# Editing a nanobody against the mRNA interferase RelE/StbE

Target, the mRNA interferase RelE/StbE from Bacillales: MKTLEDLQKIIIEKYGVELKFTEEVKKDLKAVNKGKRQSILLEILRRAKNGPLFKPDGVAESLHGSLTGFAKIKSKSLNVRIIYRPVNDVPIRMEIIAIGPRDKRKAYKLAMERLDRFFAEMDD

Starting nanobody, numbered sequentially along the chain: QVQLQESGGGLVQAGGSLRLSCAASGSFFIFQVMGWYRQAPGKEREFVAGINIDGSTDYADSVKGRFTISRDNAKNTVYLQMNSLKPEDTAVYYCAVLLVDLGRRLWERESEYDYWGQGTQVTVSS

A model of the two together, with the target as the first chain:
């Protein structure tokens, strides 16, 4: 998907952040209309610019339980939550696991259901 | 990647008008801020006008009432309508875009812009 490739290039070029998506997230993005997709990707860009790592190195806070080590981006206007793992490496990485409804139970359930596939895709 | 191309510059007599355009290509993003700067020979580059995605605008004092900035988000293009031109307006005009604005009015700071055009010459003869 050329749009995602363009975003990945911009984020690394401007903010030093490597952005990664699972195949499931790529499908989720293809399922929404172009306008909503653009807005979701801009929220990811905003987090990358603001600092995607956990405080104090960035602005994120860790989720709890089985999602410990993951962070969220929430948008009331888009009615979404974006769940990602920040990785403090060179370059810094943002690894997206789920884009789901703003309802945190639904978004977190989606992320938890994807954990095994996520680690298989992201950890070599 | 992102490329900005200004057009519409040229030679015009004092009191005349020009309309500059700047189209952004190579990206699907709608930029949060688009703006114009200018640089006269031997001077520092200076802010001329800026426009936010929500339509709010700001202008340098020297151009207020004479210049109007506008944008077309569907075309990813910013415009500068320059009326009542003066010899002092002679400069190379640059467009610039900012992907994300994290704070109010940071877009007035030249260092905040992510991409810059090549510039277009505007010459106002007396």

Every structure and binding effect described here is computed, and none has been measured.

## 1. F28->D, L99->D and Y115->W

The first mutant carries F28->D, L99->D and Y115->W, and its predicted binding is far weaker than that of the starting design, which remains the current lead. Originally, F28 in CDR1 rests on target T3 and L41, while in CDR3, L99 grazes target I10 and Y15 and Y115 lies against target K14. The mutant has no reliable pose. Placing charges beside hydrophobic residues may be costly, but the edits cannot be separated.

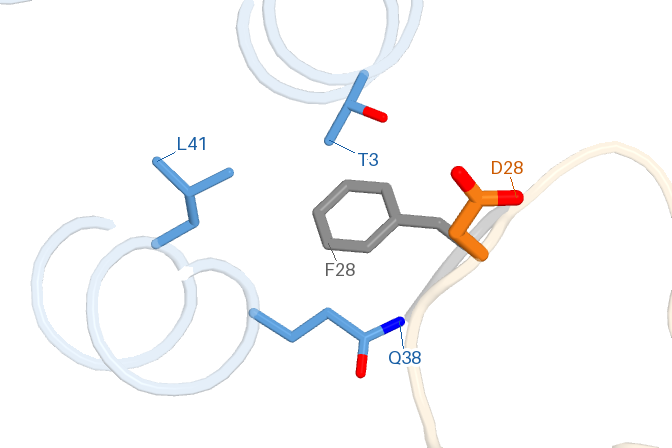
F28->D, overlaid on the earlier pose near target T3, Q38 and L41, with the old side chain gray, the new one orange and target residues blue. Here and below, any dashes link polar atoms that lie close in one sampled model; the text follows the consensus of the predictions, so the two can differ.

## 2. L98->A

The binder bearing L98->A is predicted to engage the target more tightly and becomes the current lead. This CDR3 position only brushes target K49, before and after. The gains lie elsewhere: binder E112 forms a salt bridge and backbone hydrogen bond with K49, and binder D114 hydrogen-bonds to target Y15. The smaller side chain may let the loop settle more favorably.

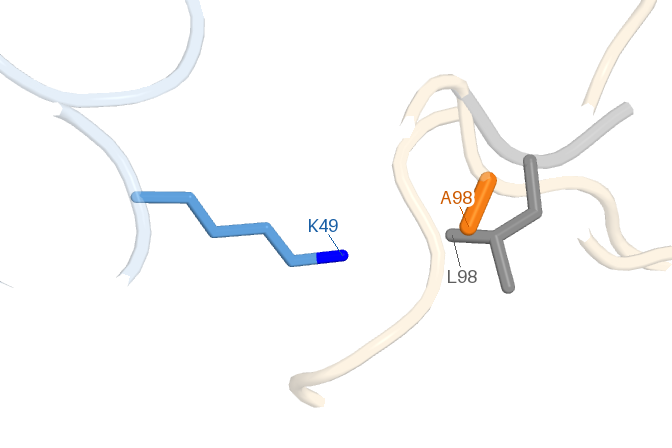
L98->A beside target K49.

## 3. L99->S and Y115->P

Put simply, L99->S and Y115->P make the modelled binder stick far less tightly, so both are dropped. L99 had lightly touched target I10, Y15 and L42, and Y115 had leaned on target K14; now no dependable pose emerges. Serine gives up hydrophobic surface, while proline removes the ring and constrains the backbone. Either could be responsible.

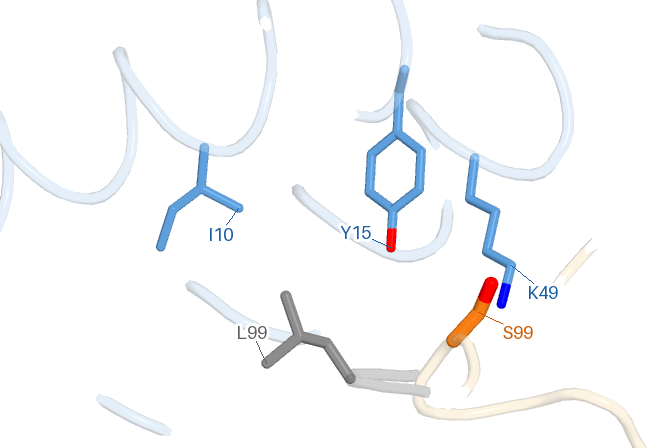
L99->S, overlaid on the earlier pose near target I10, Y15 and K49.

## 4. Y115->R

Next is Y115->R alone, and its predicted binding is far weaker than the current lead's, so tyrosine stays. The contact with target K14 gives way to an uncertain pose. An aromatic ring can lie comfortably along a lysine, whereas arginine brings a like charge that probably repels it.

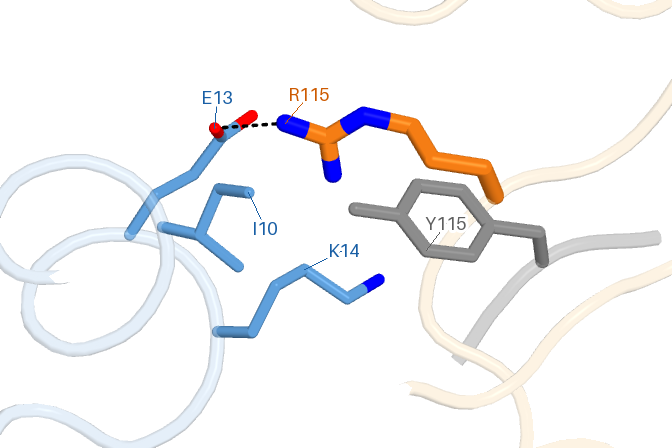
Y115->R near target I10, E13 and K14.

## 5. L99->I and L102->S

With L99->I and L102->S, the binder is expected to engage the target more tightly, making this the current lead. I99 keeps the light contacts with target I10, Y15 and L42 and adds L45. In CDR3, S102 still touches target K49 but trades packing against target N50 for a backbone hydrogen bond. Binder F28 loses its backbone bond to target Q38, and binder F29 leaves target L7. Neither edit can take sole credit.

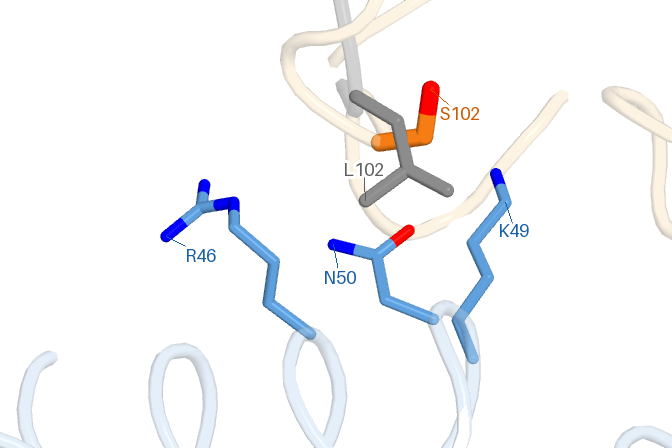
L102->S beside target R46, K49 and N50.

## 6. E112->R

E112->R makes the binder stick far less tightly in the prediction and is discarded. E112, in CDR3, had held target K49 through a salt bridge and a backbone hydrogen bond, and the mutant cannot be placed with confidence. Reversing the charge likely turns attraction into repulsion.

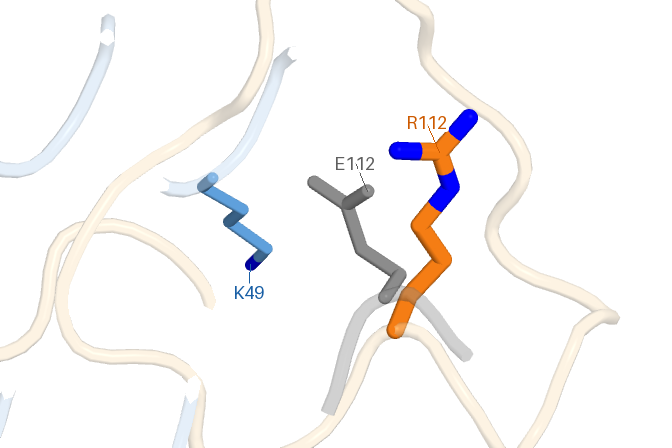
E112->R near target K49.

## 7. V100->Q

For the V100->Q mutant, computed binding is far weaker than that of the current lead, which stands. V100 sits in CDR3 against target L42, L45, R46 and K49, with a backbone hydrogen bond to K49. With glutamine there is no convincing pose. A longer, polar side chain probably suits this snug site between leucines and the carbon stems of basic residues poorly.

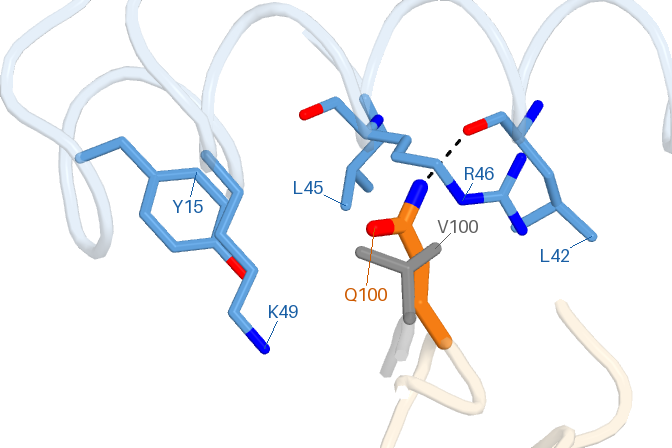
V100->Q among target Y15, L42, L45, R46 and K49.

## 8. I30->G, S102->L and D114->E

The binder bearing I30->G, S102->L and D114->E is predicted to engage the target more tightly and takes over as the current lead. Position 30 in CDR1 has no lasting target contact either way. The restored L102 packs against target K49 and N50. E114 keeps the aspartate's hydrogen bonds and packing with target K14 and Y15 and adds a salt bridge to K49, plausibly through its extra reach.

Binder F28 regains its bond to target Q38 and binder F29 picks up target L7 and I10, while binder V100 slips off target L42. The gain belongs to the edits as a set.

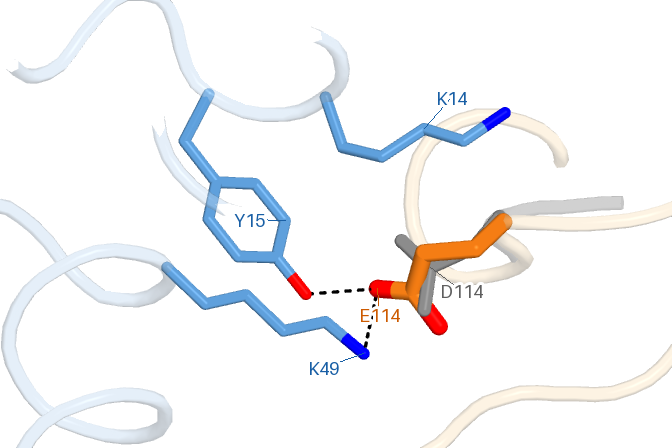
D114->E beside target K14, Y15 and K49.

## 9. L102->I

In short, L102->I is expected to make the binder stick far less tightly, and it is not kept. Leucine had nestled against target K49 and N50, but isoleucine only skims K49. The backbone bonds from binder V100 to K49 and from binder F28 to target Q38 also disappear. Branching next to the backbone may disturb the loop's fit.

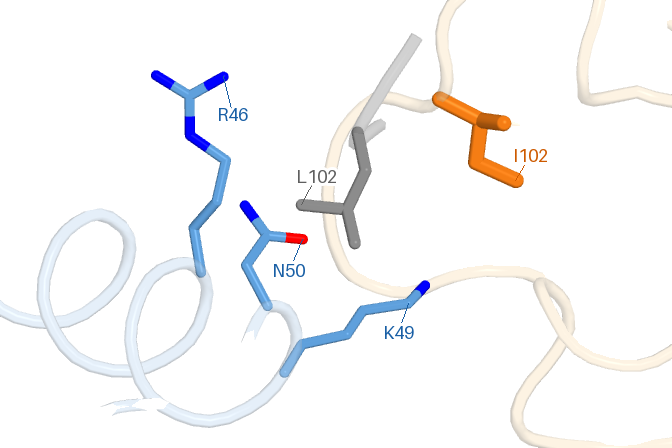
L102->I near target R46, K49 and N50.

## 10. L102->D

Here the edit is L102->D, and predicted binding is far weaker than the current lead's, so leucine stays. Aspartate touches target K49 and replaces packing on target N50 with a backbone hydrogen bond, while binder F29 and V100 gain target T3 and L42, respectively. These contacts do not explain the drop, since serine made similar ones in an improved mutant. Partly burying a charge without a salt bridge may be the cost.

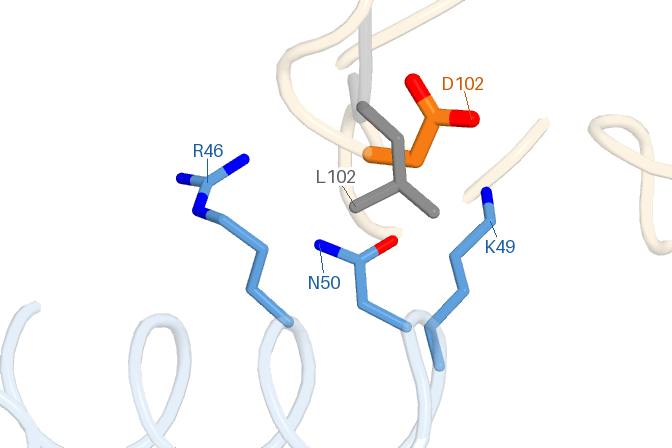
L102->D near target R46, K49 and N50.

## 11. D101->E

The binder bearing D101->E is modelled to engage the target about as tightly as the current lead, which is retained. Both versions of this CDR3 residue make a backbone hydrogen bond with target R46, which may be why side-chain length matters little. Binder V100 gains target L42, and binder F29 loses target Q38.

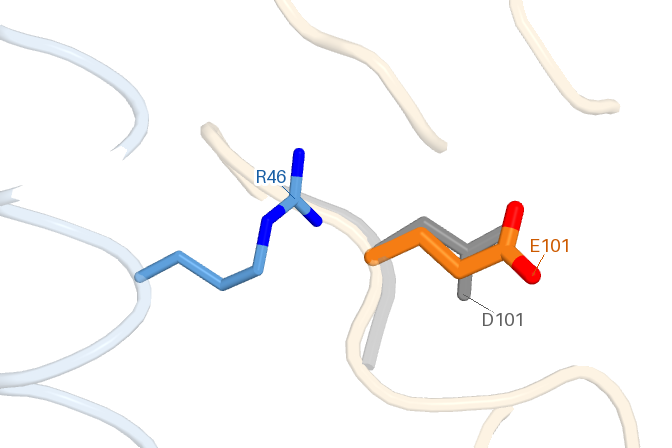
D101->E beside target R46.

## 12. E112->S and E114->G

Together, E112->S and E114->G make the binder stick far less tightly by prediction, and neither is kept. E112 had a backbone bond to target K49, while E114 bonded to target K14 and Y15 and paired with K49's charge. No trustworthy pose remains. Removing both acids beside these lysines is a likely cause, though glycine may also loosen the loop.

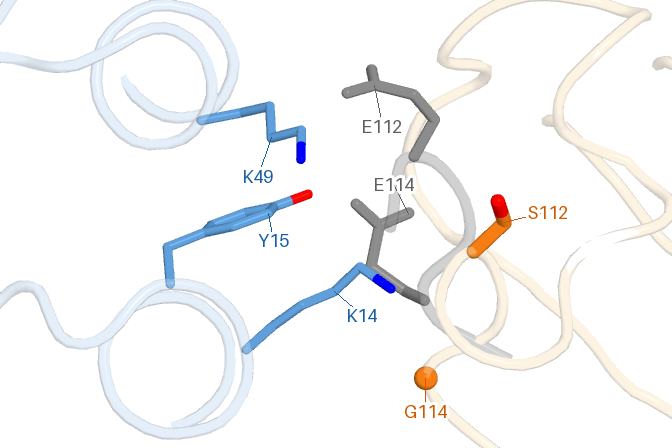
E114->G and E112->S near target K14, Y15 and K49.

## 13. F29->Y and I99->L

This mutant combines F29->Y and I99->L, and its computed binding is far weaker, leaving the current lead in place. F29 in CDR1 had covered target L7, I10, Q38, L41 and L42. In a shifted pose, Y29 instead touches target K34 and Q38 and hydrogen-bonds to K34. L99 keeps target L45 but exchanges I10 for L42.

Binder Q1 and S27 now bond to target D6 and binder F28 reaches target L7, but F28 loses its bond to Q38 and binder E114 lets go of target K14. Since earlier leads tolerated L99, the likelier cause is a hydroxyl that suits the hydrophobic patch poorly, though it is not tested alone.

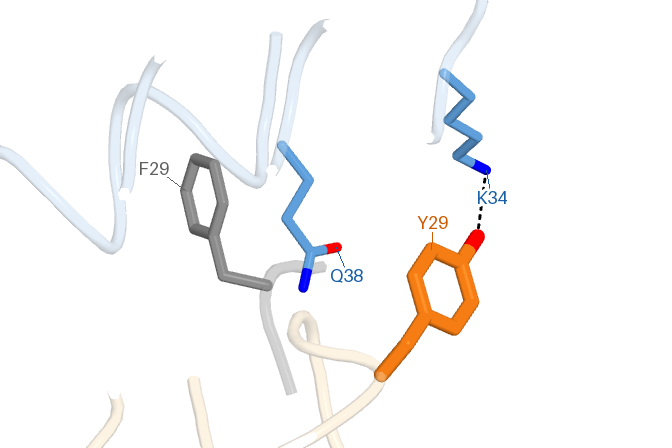
F29->Y near target K34 and Q38, with the old binder overlaid on the new pose.

## 14. F28->T

With F28->T, the binder is predicted to engage the target more tightly and becomes the current lead. Phenylalanine had rested on target T3, K34 and Q38. Threonine instead touches and hydrogen-bonds to target D6, preserving the backbone bond to Q38. A small hydroxyl-bearing side chain seems to suit this polar rim better than a large ring.

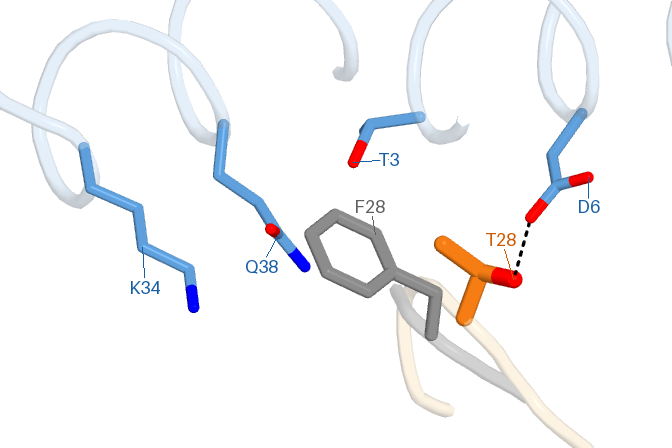
F28->T among target T3, D6, K34 and Q38.

## 15. I99->Y and V100->I

Simply put, I99->Y and V100->I make the modelled binder stick far less tightly, so both are dropped. Y99 meets target I10 and L45 as isoleucine did. I100 keeps target L42, L45 and R46 but loses its packing and backbone bond with K49. Hydrogen bonds from binder T28 to target Q38 and from binder Q32 to R46 also vanish. Extra bulk at either position may wedge the loop away.

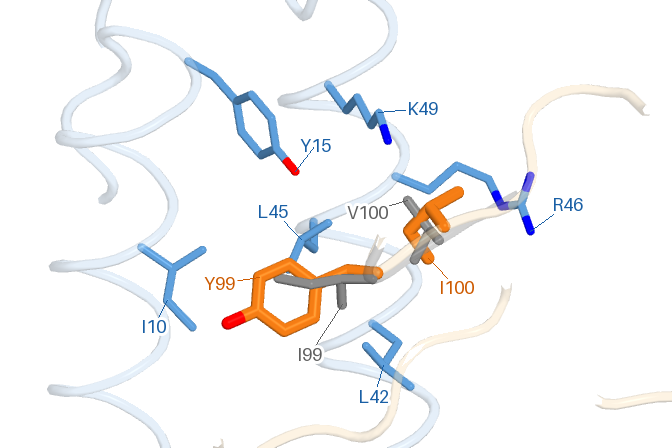
V100->I and I99->Y among target I10, Y15, L42, L45, R46 and K49.

## 16. T28->H, L102->Q and Y115->F

For T28->H, L102->Q and Y115->F, predicted binding is far weaker than that of the current lead, which stands. H28 still bonds to target D6, but packs on target K2 and loses the backbone bond to Q38. Q102 keeps target K49, adds R46 and hydrogen-bonds to N50 instead of packing on it. F115 moves from target K14 to I10. Binder F29 also loses target L41, and binder Q32 its bond to R46. No single edit can be blamed.

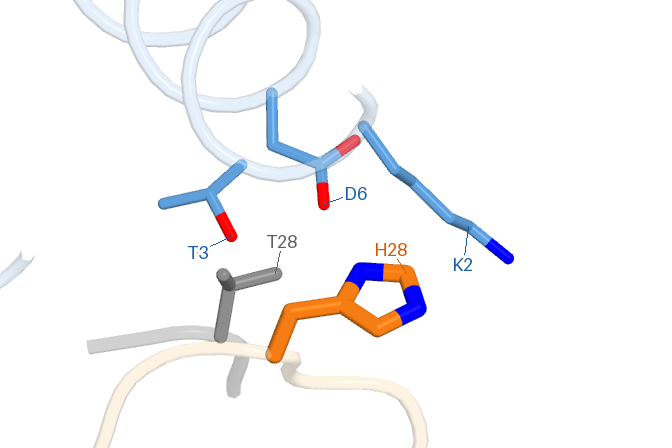
T28->H near target K2, T3 and D6.

## What the predictions favor

The best design is mutant 14, with a confidently modelled interface and far stronger predicted binding than the start. Its net edits are F28->T, I30->G, L98->A, L99->I and D114->E.

Final sequence: QVQLQESGGGLVQAGGSLRLSCAASGSTFGFQVMGWYRQAPGKEREFVAGINIDGSTDYADSVKGRFTISRDNAKNTVYLQMNSLKPEDTAVYYCAVAIVDLGRRLWERESEYEYWGQGTQVTVSS

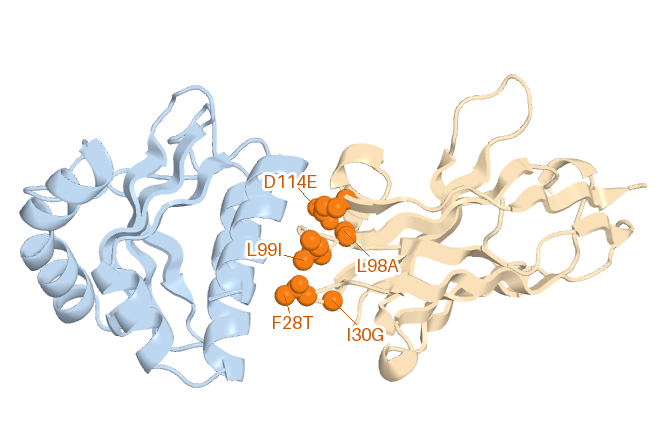
The final complex, with the target pale blue, the binder pale orange and side chains that differ from the start as orange spheres.

The predictions favor closely fitting hydrophobic side chains on the target's helical patch of L7, I10, L41, L42 and L45. Binder F29, I99 and V100 supply them, and mutants adding polarity or bulk at these positions all fare much worse, although only V100->Q is tested alone.

Around that patch, the target's lysines appear to want acidic partners, so keep binder E112 and E114 near target K49 and K14, with Y115 against K14. Avoid arginine at binder positions 112 and 115. At the rim, binder T28 suits target D6 and Q38, and binder Q32 and D101 hydrogen-bond to target R46, with glutamate also tolerated at 101.

Beside target K49 and N50, leucine is the best-supported choice at binder position 102: serine is workable in one combination, while isoleucine and aspartate are disfavored. Finally, the gain with alanine at binder position 98 suggests keeping that residue small, even though it hardly meets the target.